# Editing a minibinder against a Parcubacteria cupin

The starting design was a helical minibinder of 64 residues that laid its second and third helices, and the loop between them, against a cupin type-2 domain-containing protein from the Parcubacteria group. Structures and binding effects here are model predictions, so experiments might show something different.

Target sequence: MYQRGFYRTMDKDQIFAEIKKEGFSPMYFSVPAGFEYPTHSHETRKLLVFLDGTMTVKVGDETFHCGPRDRILIPGNIHHSAIVGNNGCNFFWSEKI

Starting design: GRLERIYAEVEKLPPRKRRRALRKVEFLLREYRKAVAEGYAADPERNYNEVLDLMEPVVASAKR

Here is the predicted structure of the unmutated complex.
Amino acid sequence: MYQRGFYRTMDKDQIFAEIKKEGFSPMYFSVPAGFEYPTHSHETRKLLVFLDGTMTVKVGDETFHCGPRDRILIPGNIHHSAIVGNNGCNFFWSEKI
Amino acid sequence: GRLERIYAEVEKLPPRKRRRALRKVEFLLREYRKAVAEGYAADPERNYNEVLDLMEPVVASAKR
């Protein structure tokens, strides 16, 4: 599910291409500090790949403090939420059945 | 379509909650448009629907 530093040797364009090779269709977000993604669930798996800043992600009862070059793959049909860290967060978002 | 239904739900909110929900919805749309313009939306039609999916919990949480 969570893998610290999974992309640590890659830049933004390399990561974008790598996510596509994994079968996802990523989209880039640049989000300010304190932005909240309220608790929800959906059938799709959700892949988040972090470039800059931080995000705290809750998945069920577990909490993950995500930072640059980290990867988190959230299973489908599980409640999750997130809050962007104090320096904002730049990341790729994608979903897949 | 689906965006119009999201705005319709936002319009039902009390004024303070409505302003907060509108700011989030419009922010998410601006991020989508920027990603498309900069070449970082790998599948724009799919990505648009995923952005709309992000909006639904924002509106639902504002109703509470």

The binder's helix 2 ran along target residues M27 to E36, while helix 3 crossed target Y37, P38, H40 and W93. In the loop, binder Y40 nestled among target K12, D13, F16, Y28 and F92, hydrogen bonding to D13. Binder Y40 and A42 also paired their backbones with target Y28 and P26, respectively.

Each design was built on, and compared with, the best one so far, called the template.

## E31R + D43L + R46Y + L54I

Predicted engagement of the target by this variant waned sharply. In the template, binder E31 and R46 had hydrogen bonded to the backbones of target S30 and E95, L54 had rested on target F29, Y37 and W93, and D43 had grazed target S25. The variant could not be placed reliably, so no single edit could be blamed. The starting design remained the template.

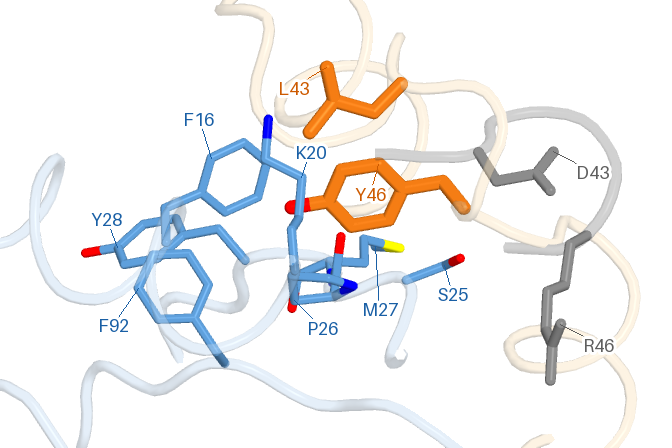
R46Y and D43L, overlaid on the earlier pose near target S25, P26 and M27, with old side chains gray, new ones orange and target residues blue. Here and below, any dashes link polar atoms that lie close in one sampled model; the text goes by what most predictions agree on, which may be fewer bonds.

## E31Q + A35K + R46V + N47S

Modelled binding with these edits worsened greatly. Binder Q31 kept the glutamate's contacts, and K35 reached target Y28 as well as M27. However, V46 and S47 gave up hydrogen bonds to the backbones of target E95 and S25. Those losses may have mattered, although binder E50 picked up the bond to E95. All four edits were dropped.

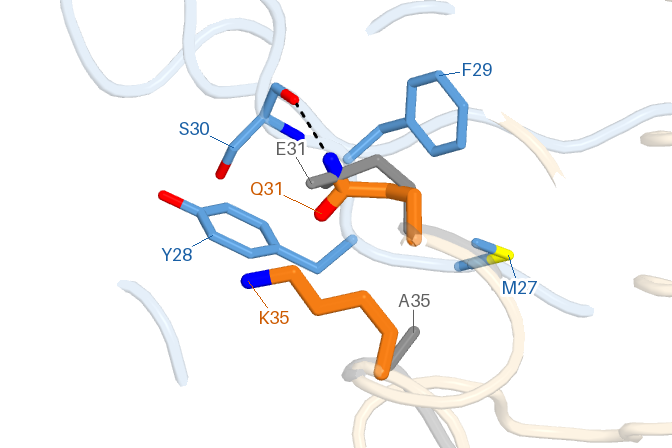
E31Q and A35K beside target M27, Y28, F29 and S30.

## Y40E + A41L + A42V + D53E

This combination seemed to diminish predicted affinity severely. No dependable pose emerged. Y40E replaced a well-surrounded ring with an acid near target D13, and A42V added bulk where the backbones paired. Either could have unseated the loop, but neither was separated from the edits at binder A41, which scarcely met the target, or D53, near target E95. The template stood.

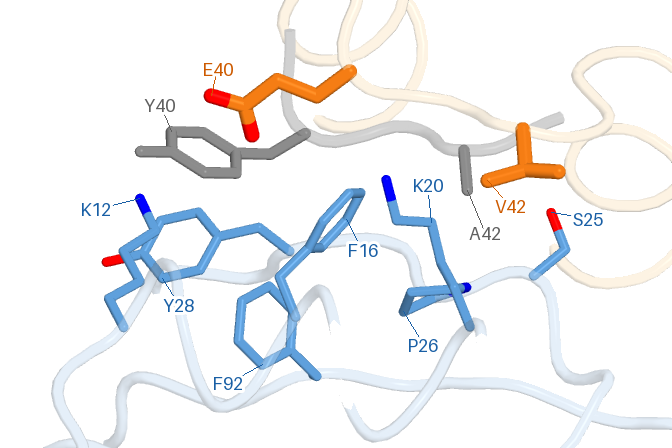
Y40E and A42V near target K12, F16, P26, Y28 and F92.

## L54I

With L54I, the complex was expected to form more readily. Isoleucine kept target Y37 and W93 but exchanged F29 for H40, while binder Y32 and A35 came away from target M27. The side chains are the same size, so branching closer to the backbone presumably suited this aromatic surface. This design became the template.

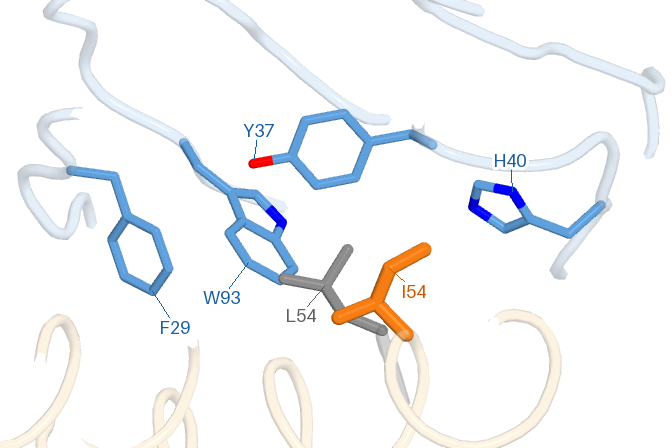
L54I among target F29, Y37, H40 and W93.

## E50F

E50F was computed to be unfavorable for binding. The binder's glutamate had lain against the like-charged target E95; phenylalanine removed that pairing and added contact with target W93. Both changes looked helpful, so the contacts did not explain the result. Glutamate stayed.

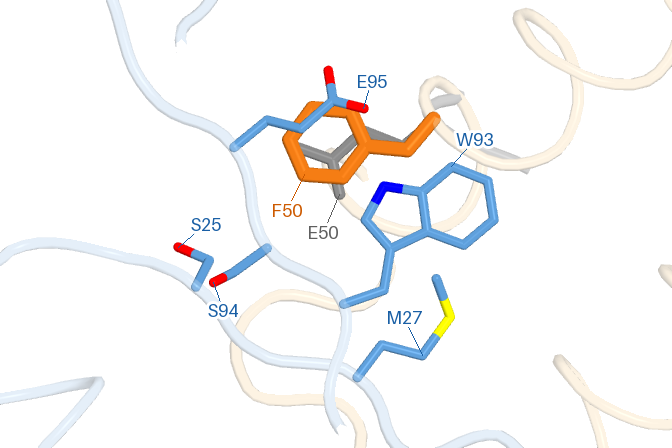
E50F beside target W93, S94 and E95.

## L28I

L28I was predicted to roughly preserve the template's affinity. Isoleucine touched target F29 in addition to F35, and binder K24 regained a hydrogen bond to the backbone of target E36. Either aliphatic shape apparently served against these rings, and the edit was not kept.

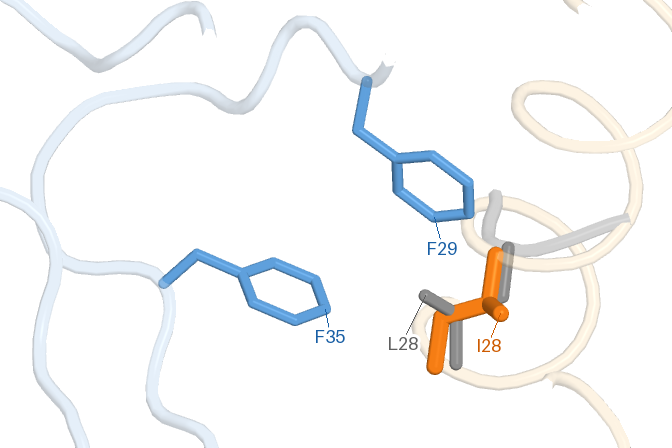
L28I against target F29 and F35.

## P57A

Modelled engagement by the P57A variant intensified. Alanine lay on target H40, as proline had. Proline cannot donate a helical backbone hydrogen bond, so replacing it probably let helix 3 settle better. Binder E50 now reached target W93, binder D53 was no longer close to target E95, and binder K24 bonded to the backbone of target E36. The template now carried L54I + P57A.

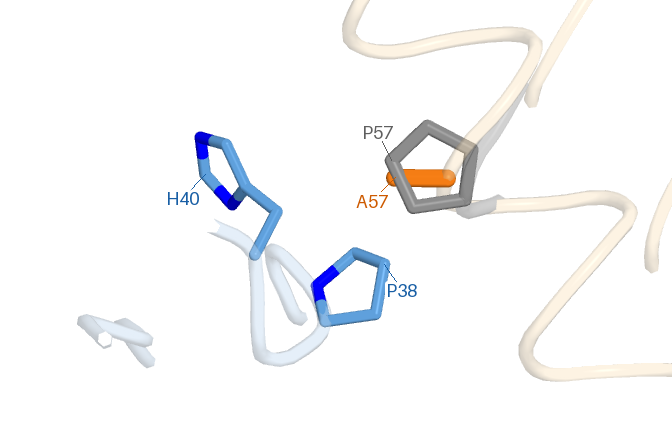
P57A next to target P38 and H40.

## S61R

Predicted binding with S61R held about level. Arginine retained the contact with target P38 and formed a salt bridge with target E36, while binder R46 lost its bond to the backbone of target E95. The gain and loss may have offset each other. The template kept serine.

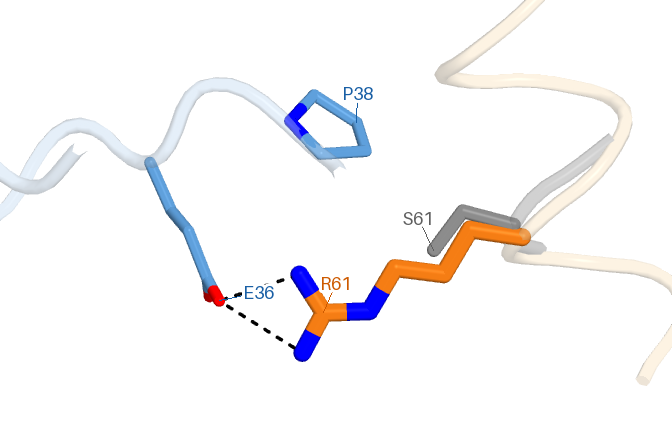
S61R with target E36 and P38.

## A57G

A57G appeared to diminish computed affinity. Glycine lost target H40 and only brushed P38. Binder E50 and V51 left target W93, and K24 lost its hydrogen bond, although binder Y32 and A35 returned to target M27. Glycine, like proline, is a poor helix former, which could explain why alanine outdid both. Alanine was retained.

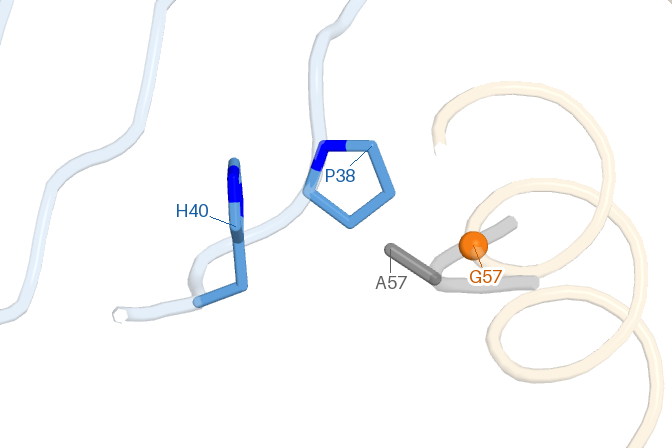
A57G near target P38 and H40.

## G1S

With G1S, the complex was expected to form about as readily. Neither residue made lasting contact with the target from the binder's N terminus, and the template was unchanged.

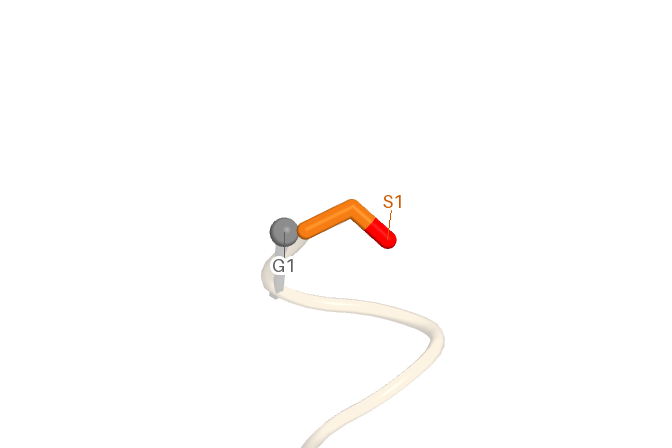
G1S, with no target residue near enough to draw.

## V58I

V58I was essentially neutral for modelled binding. Isoleucine sat on target P38 just as valine had, its extra carbon finding no new partner. Binder K24 lost its bond to target E36 at no evident cost. Valine stayed.

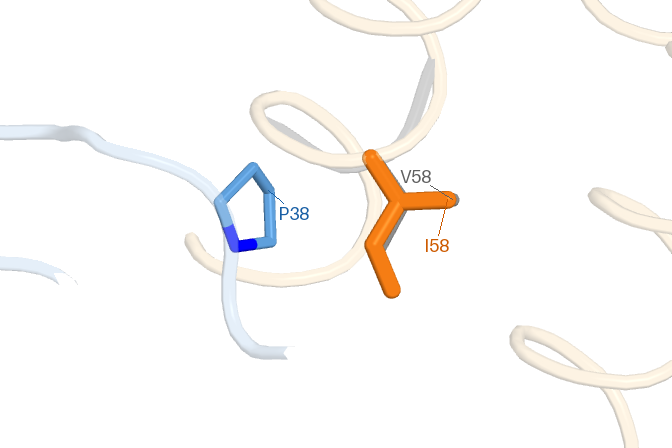
V58I against target P38.

## I54W

Relative to the template, I54W was predicted to reduce affinity. Tryptophan spread across target F29, F35, Y37 and W93 and hydrogen bonded to the backbone of E36, but left H40. Meanwhile, binder V51 lost target W93, V58 lost target P38, and K24 lost its hydrogen bond. The large ring seemed to win its contacts at its neighbors' expense, and it was discarded.

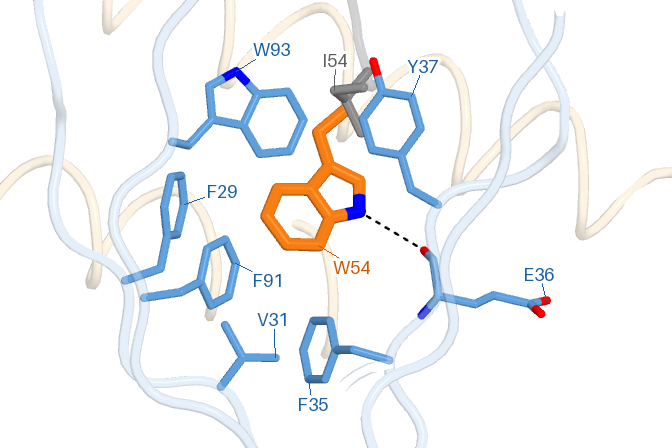
I54W among target F29, F35, E36, Y37 and W93.

## A41V

Computed engagement by the A41V variant persisted almost unchanged. Alanine had skimmed target F16, P26 and M27, whereas valine pressed on M27. This loop position evidently had room for valine but little to gain from it, so the edit was not carried forward.

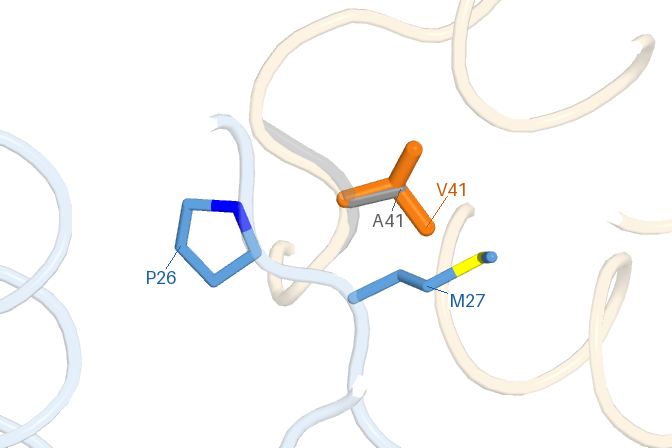
A41V beside target P26 and M27.

## E31H + Y40F + E50M + A57K

Predicted binding with this set worsened markedly. Binder F40 kept the backbone pairing with target Y28 but, lacking a hydroxyl, lost target D13. H31 still bonded to the backbone of target S30, M50 added target M27, and K57 stayed on target H40. Elsewhere, binder L28 left target F35 and V51 left target W93. The missing hydroxyl was a plausible culprit, though never tested alone. None of these edits was kept.

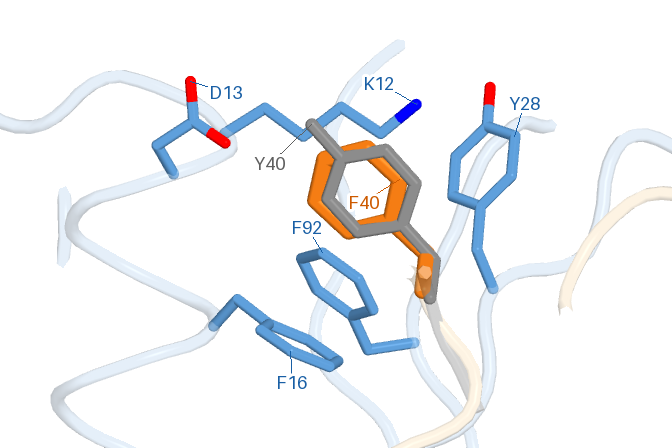
Y40F among target K12, D13, F16, Y28 and F92.

## K24A + F27L + I54V + S61R

Together, these edits seemed to enhance modelled affinity. Binder A24 kept target F35 without lysine's hydrogen bond, L27 kept target P32 and F35 but released V31, and V54 kept target Y37 and W93 but released H40. Binder R61 bridged to target E36, and A57 gained target P38. Three smaller side chains may have allowed closer seating. S61R alone had been neutral on the same template, and no single edit could be credited. This design became the template.

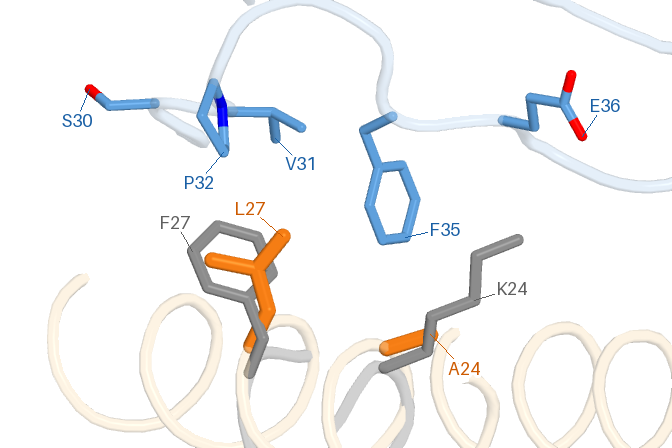
F27L and K24A near target V31, P32, F35 and E36.

## V58L

With V58L, the complex was predicted to form about as readily. Leucine covered target P38 as valine and isoleucine had, suggesting that any of the three sufficed. The template kept valine.

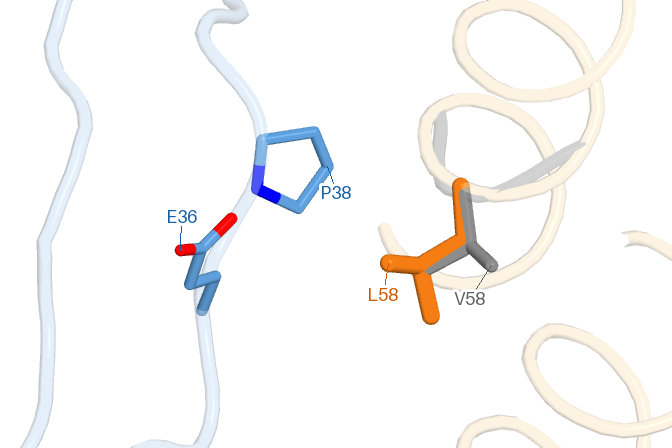
V58L near target E36 and P38.

## The final design

The best design overall carried K24A + F27L + L54V + P57A + S61R. It was predicted to bind far better than the start, with a confidently modelled interface.

Final design: GRLERIYAEVEKLPPRKRRRALRAVELLLREYRKAVAEGYAADPERNYNEVLDVMEAVVARAKR

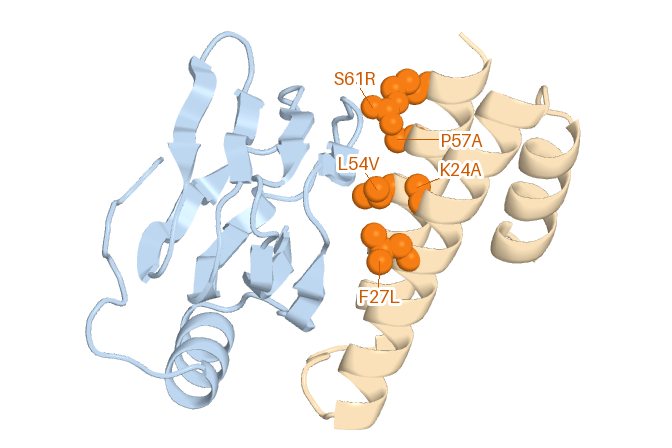
The final complex, with the target pale blue, the binder pale orange and side chains that differ from the start as orange spheres.

## What this target wants from a binder

The predictions favored keeping the binder's loop: tyrosine at 40, with its ring among target F16, Y28 and F92 and its hydroxyl on D13, and alanine at 42 against target P26. Designs altering these fared much worse, though always with other edits present.

On binder helix 3, they favored a compact, beta-branched residue at 54 against target Y37 and W93, alanine at 57, and a modest aliphatic residue at 58 over target P38. Binder V51 covered target M27 and W93, N47 bonded to the backbone of target S25, and R61 joined binder R20 in pairing with target E36. On helix 2, the best model used alanine at 24 and leucines at 27 and 28 around target F35, with E31 bonding to the backbone of target S30.

The predictions argued against tryptophan at binder position 54, phenylalanine at 50, and proline or glycine at 57. Added contacts alone were a poor guide to predicted affinity; side chains that fitted without displacing their neighbors appeared to serve better.